# Designing a minibinder against L-ribulose-5-phosphate 4-epimerase

This site on bacterial L-ribulose-5-phosphate 4-epimerase poses a problem of mixed chemistry. Proline and aromatic rings lie among acidic side chains, alongside a loop rich in lysine and arginine. A binder must cover nonpolar surface while compensating the charged groups it takes away from water. Nothing here comes from measurement: all structures and outcomes are computed.

Target sequence: MSETKNLEYMEIRDQICDVCHKMWQLGWVAANDGNVSVKLEDGTFLATPTGISKSFITPDKLVHINANGEILDGPEGAKPSSEIKMHLRCYEEREDVRSVVHAHPPTATGYAVAHLDLDRYTMIETIIAIGSVPVTPFGTPSTYEVPEAIAPYLQKHDVLLLANHGALTVGCDLITAYYRMETLELYAKISLTAHLLGGEKEVSKENIDRLINMREGYGVTGKHPGFKRYRKE

Starting binder: MEKLEKMDYKEFKKAYKEVREKDPEVAEGYEKIKKNHPELDEEDISIKMGSAYFQYVYADIEISLSEMLKKGFEALDEKYK

The binder has 81 residues, and every target residue named here has a higher number. Binder helix 3 initially lays Ile47, Ser51 and Phe54 across a target patch that includes Pro137, Ala149, Pro152 and Tyr153. Nearby, binder Asp41 and Asp44 form salt bridges with target Lys156.

Trial 1. The E39M, L40A, I47E variant is predicted to bind far worse than the starting design. It has no reliable pose, so its contacts are unknown. Ile47 rests against target Pro152, Tyr153 and Lys156, where burying a carboxylate is plausibly costly, although the loop substitutions may share the blame. The starting design remains the running best.

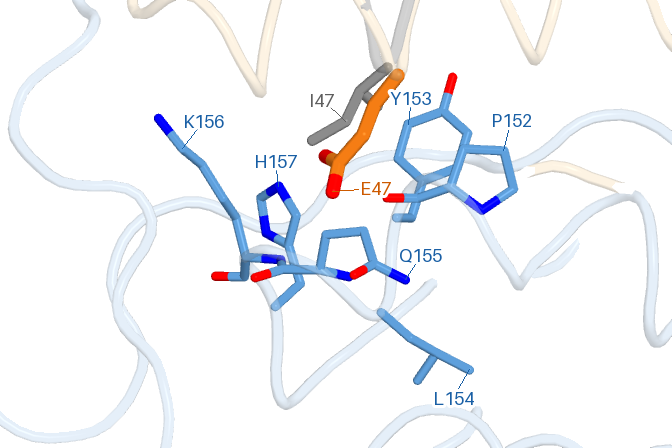
I47E, overlaid on the earlier pose near target Pro152, Tyr153 and Lys156, with the old side chain gray, the new one orange and target residues blue. Throughout, dashed lines are the polar contacts of just the one model drawn; the text goes by what most predictions agree on, which may be fewer bonds.

Trial 2. Loop substitution E39G with G50S in helix 3 strengthens predicted binding. Ser50 packs against target Pro152, which glycine only grazes, and binder His37 gains a hydrogen bond to the Tyr230 backbone. Serine may fill a small gap while Gly39 lets the loop adjust. Both are carried forward.

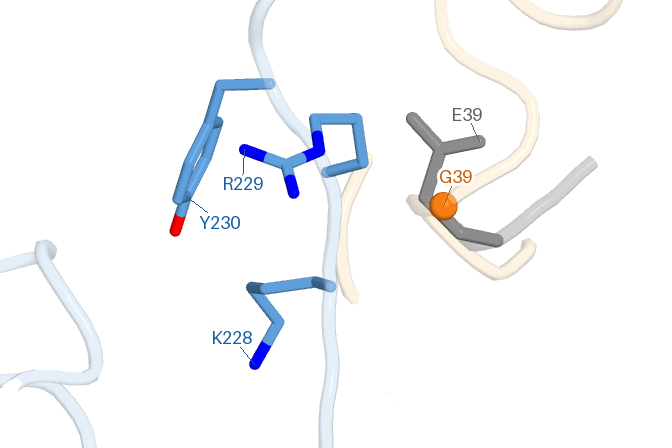
E39G beside target Lys228, Arg229 and Tyr230.

Trial 3. In the D8N, Y58Q variant, predicted recognition of the target improves on the running best. In helix 3, Tyr58 simply leans on target Glu145, whereas Gln58 also hydrogen bonds to it and to the Phe138 backbone. An amide, both donor and acceptor, seems suited to this polar edge. Loop residue Asn8 only brushes Glu148, though removing a negative charge there could also help. Both are kept.

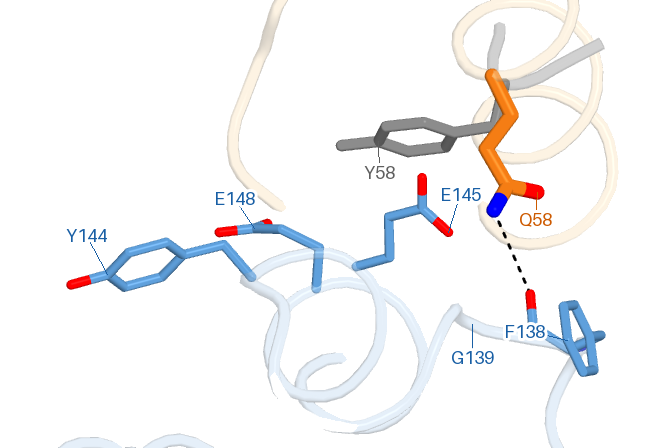
Y58Q near target Phe138 and Glu145.

Trial 4. The Q58R, Y80K variant's modelled binding underperforms the running best. Arg58 keeps the Phe138 backbone bond and forms a salt bridge with Glu145. In helix 4, however, Lys80 gives up tyrosine's hydrogen bonds to target Asp117 and Lys232 and its packing against Tyr230 and Arg231, which is the likelier cost.

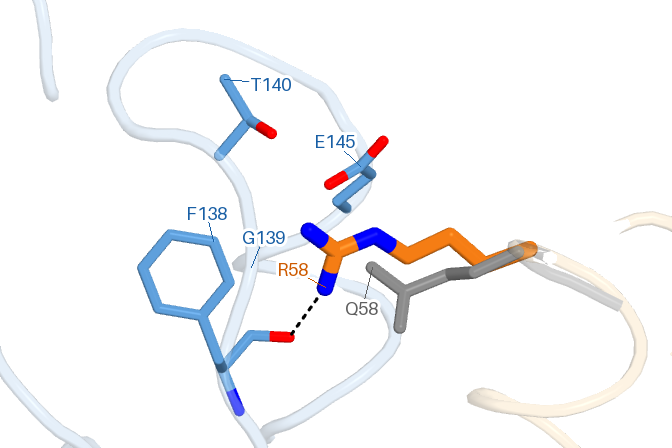
Q58R near target Phe138 and Glu145.

Trial 5. Helical substitutions D44S, K48R and Y80W weaken predicted binding. Ser44 trades salt bridges with target Lys156 and Lys228 for a hydrogen bond to Lys156. Position 48 leaves Tyr230 and brings its positive charge close to Lys228, while Trp80 shifts onto Asp119 and Lys228. Poorer charge pairing is a reasonable explanation.

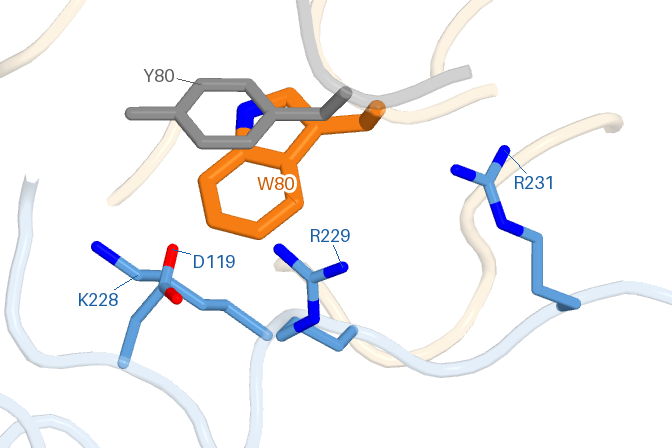
Y80W near target Asp119 and Lys228, with the old binder overlaid on the new pose.

Trial 6. In the I33F, G39E variant, computed recognition is far poorer than in the running best. No dependable pose emerges. Gly39 by now shares a backbone hydrogen bond with target Arg229, which glutamate might disfavor. Yet the starting design docks with Glu39, so bulky Phe33, at a helix 2 position lacking steady target contact, is also suspect.

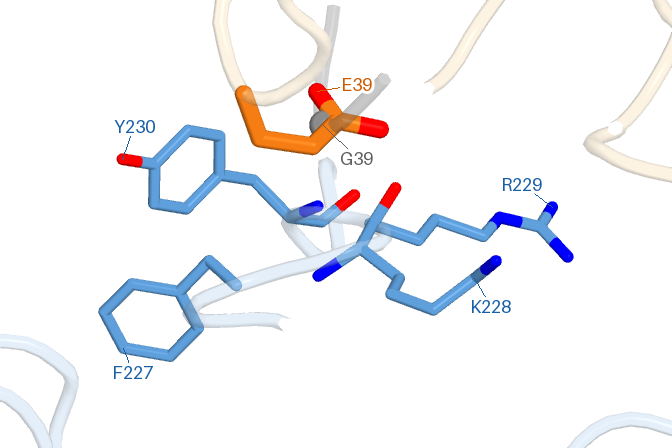
G39E near target Lys228, Arg229 and Tyr230.

Trial 7. The K81E variant's predicted binding roughly parallels the running best. Either side chain at the binder's terminus only skims target Lys232, probably too loosely for charge reversal to matter. Lys81 stays.

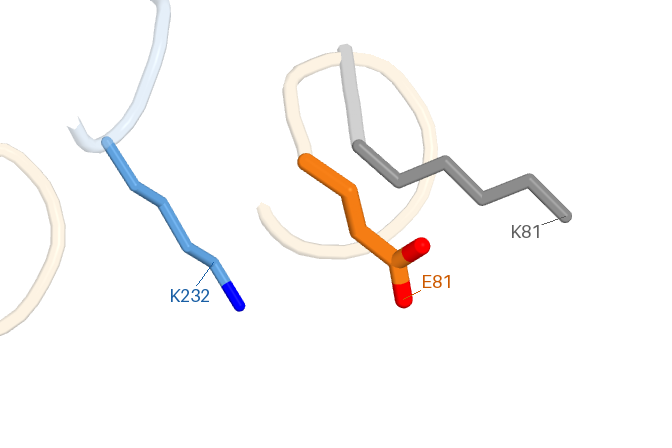
K81E beside target Lys232.

Trial 8. Helical substitutions I33L, N36L and Y53H greatly strengthen predicted binding. In helix 2, Leu36 packs against target Arg231, whereas Asn36 meets Lys232. Binder His37 also moves onto Arg231 and Pro38 onto Tyr230, at the expense of hydrogen bonds to the target backbone. Leucine may suit arginine's aliphatic stem. Positions 33 and 53 make no lasting target contact before or after, but could act through the fold. All three are carried forward.

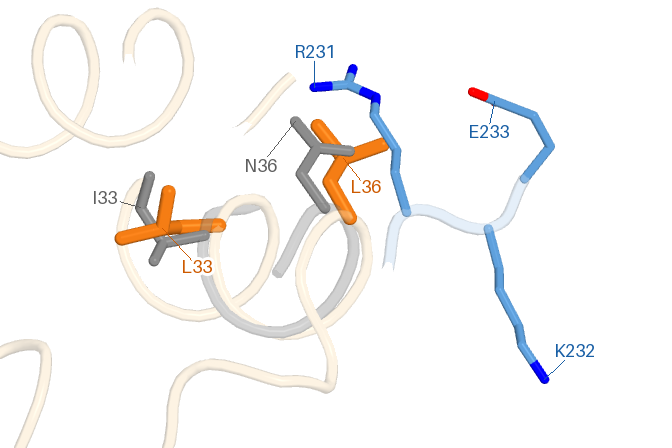
N36L and I33L with target Arg231 and Lys232, the old binder overlaid on the new pose.

Trial 9. In the D44Y, K48N, Y80W variant, predicted recognition is poorer than in the running best. Tyr44 still lies against target Lys156 and Lys228 but cannot form aspartate's salt bridges, and Asn48 loses lysine's bridge to Asp117. Trp80 adds packing against Asp119, apparently without compensating. As in trial 5, losing the acid at position 44 is a plausible cause, though both trials also share Y80W.

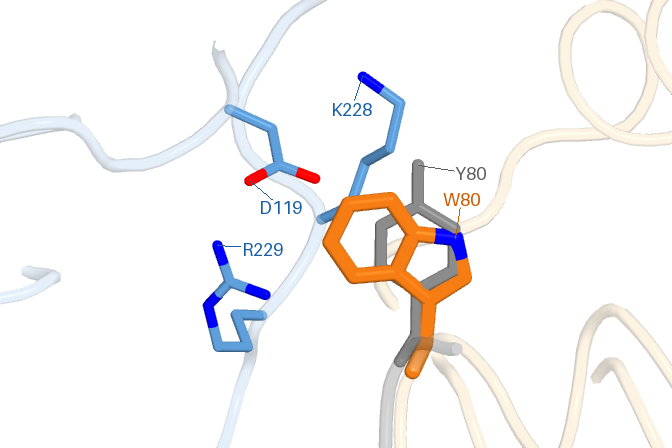
Y80W near target Asp119, Lys228 and Arg229.

Trial 10. The L36N, F54M variant's computed binding falls far short of the running best. Met54 retains target Glu145 and Ala149 but loses the ring's contacts with Pro137 and Glu148, suggesting that this surface prefers a broad, flat side chain. Position 36 also slips from Arg231 back to Lys232, so either substitution could be responsible.

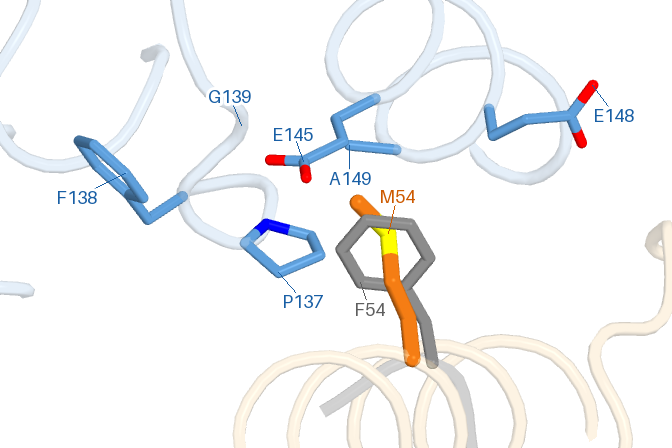
F54M among target Pro137, Glu145, Glu148 and Ala149.

Trial 11. Loop substitutions L40I and D41E, with E43D in helix 3, sharply weaken predicted binding. Position 40 moves from target Lys228 to Tyr230, Glu41 preserves the Lys156 salt bridge, and the shorter Asp43 hardly reaches the lysine that Glu43 packs against. Every charge is conserved, so side chain length and branching appear to matter here.

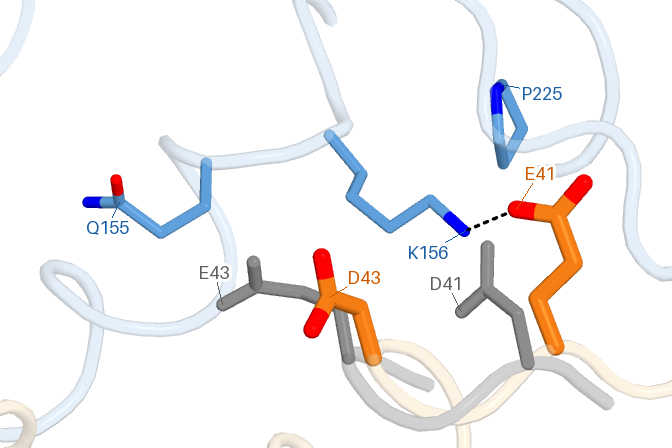
D41E and E43D near target Gln155 and Lys156.

Trial 12. In the K79N variant, modelled recognition is about equal to that of the running best. Asn79 in helix 4 gives up salt bridges with target Asp117 and Asp119 and a backbone hydrogen bond to Arg229. It also removes a positive charge beside that arginine, and these effects may cancel. Lys79 stays.

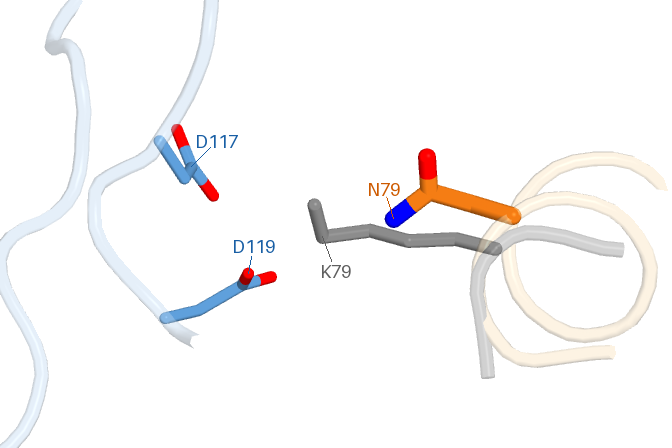
K79N near target Asp117 and Asp119.

Trial 13. The P38M, S51A variant's predicted binding roughly matches the running best. Loop residue Met38 exchanges packing against target Tyr230 for Phe227 and a backbone bond with Arg229. Ala51 loses serine's hydrogen bond to Tyr153 but still touches the ring and adds Pro137. Gains and losses seem to balance, and neither substitution is kept.

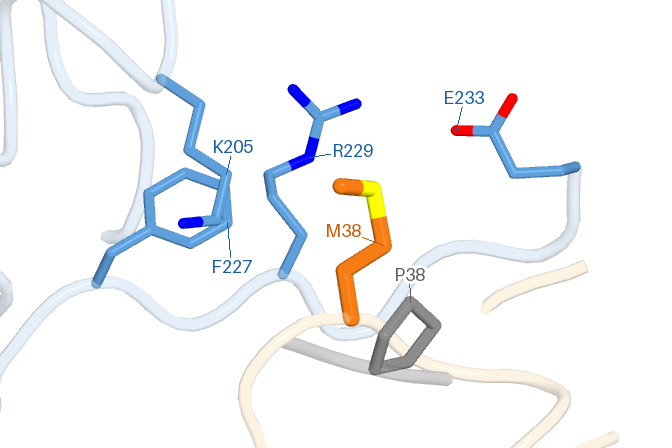
P38M near target Phe227 and Arg229, with the old binder overlaid on the new pose.

Trial 14. Loop substitution H37Q with D44N in helix 3 greatly weakens predicted binding. Gln37 loses histidine's hydrogen bond and packing with target Arg231. Asn44 bonds to the Pro225 backbone instead of pairing with Lys156 and Lys228. Because asparagine is nearly aspartate's size, charge is probably what matters at position 44, though His37's share cannot be separated.

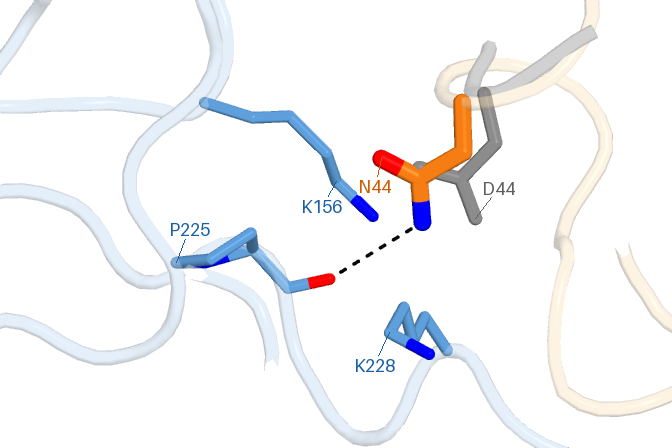
D44N among target Lys156, Pro225 and Lys228.

Trial 15. In the K48Y variant, predicted recognition improves on the running best. This helix 3 position loses its salt bridge with target Asp117, and tyrosine finds no steady partner. Elsewhere, binder Glu43 gains packing against Gln155, while Leu36 leaves Arg231 and Lys79 leaves Asp119. The contacts do not explain the gain, but the substitution acts alone and is kept.

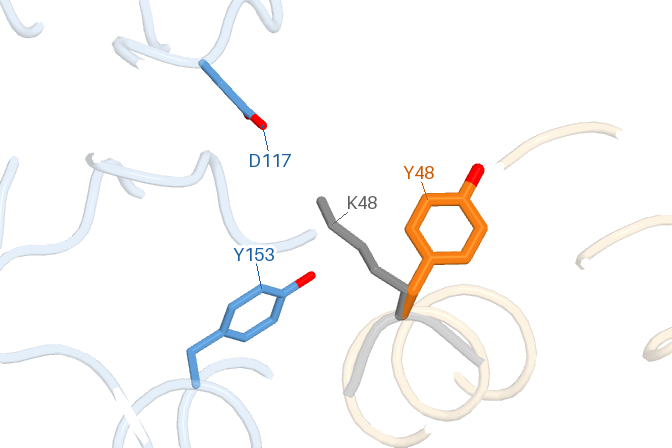
K48Y with target Asp117 and Tyr153.

Trial 16. The Y9F, S51A, Q58Y variant's expected binding falls far below the running best. Phe9 in helix 1 preserves packing against target Pro152 and Gln155. Ala51 loses the Tyr153 hydrogen bond, and Tyr58 loses those to Phe138 and Glu145. Since S51A is tolerated in trial 13, position 58 is the leading suspect, consistent with trial 3.

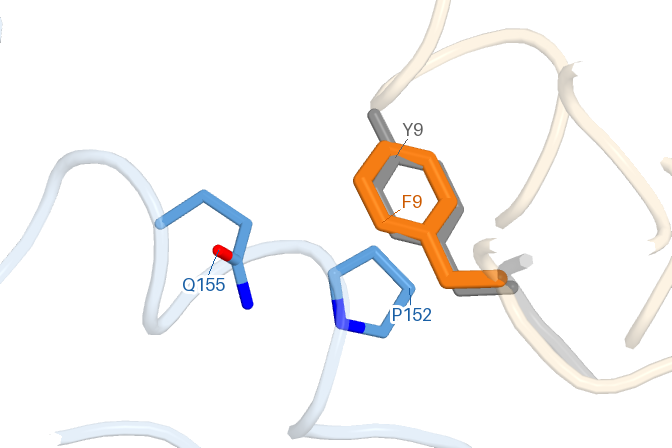
Y9F beside target Pro152 and Gln155.

Trial 17. Loop substitutions N8E and H37E weaken predicted binding. Glu8 gains a salt bridge with target Arg89 but puts a negative charge near Glu148. Glu37 replaces histidine's hydrogen bond to Arg231 with a salt bridge, while binder Leu36 and Pro38 lose their hold on Lys232. Repulsion and a looser loop fit may outweigh the new ion pairs.

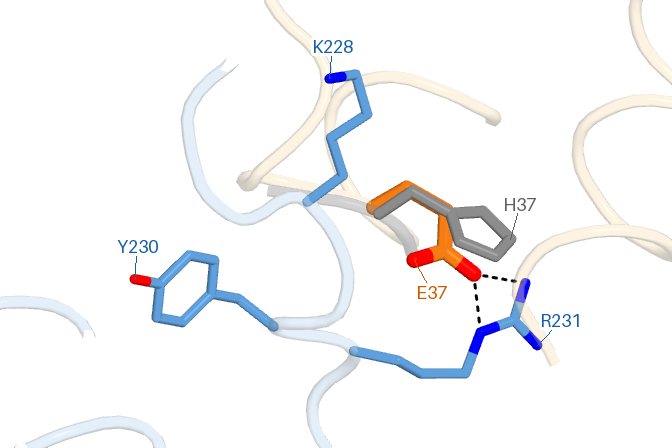
H37E near target Tyr230 and Arg231.

The best design overall comes from trial 15 and is predicted to bind far better than the start. It carries D8N, I33L, N36L, E39G, K48Y, G50S, Y53H and Y58Q.

Final binder: MEKLEKMNYKEFKKAYKEVREKDPEVAEGYEKLKKLHPGLDEEDISIYMSSAHFQYVQADIEISLSEMLKKGFEALDEKYK

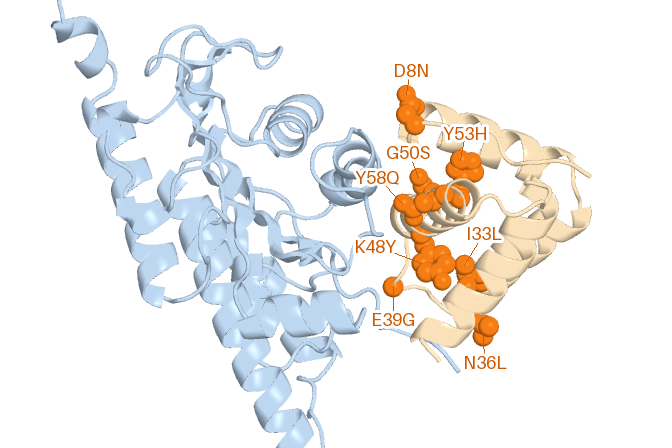
The final complex, with the target pale blue, the binder pale orange and side chains that differ from the start as orange spheres.

The predictions favor an interface carried by binder helix 3: nonpolar Ile47 and aromatic Phe54 over the target's proline and tyrosine patch, small residues at 50 and 51, and Gln58 hydrogen bonding to Phe138 and Glu145. Around target Lys156 they favor the original acids, Asp41, Glu43 and Asp44. Along the target's basic loop they favor Leu36, His37, Gly39 and Leu40, with Tyr80 alongside. Tyrosine is preferred to lysine at 48, for unclear reasons.

Most of these preferences are inferred from grouped substitutions. Within that limit, the predictions argue against putting a charge at 47, neutralizing 44, removing the ring at 54, restoring tyrosine at 58, or adding salt bridges at the expense of neighboring packing.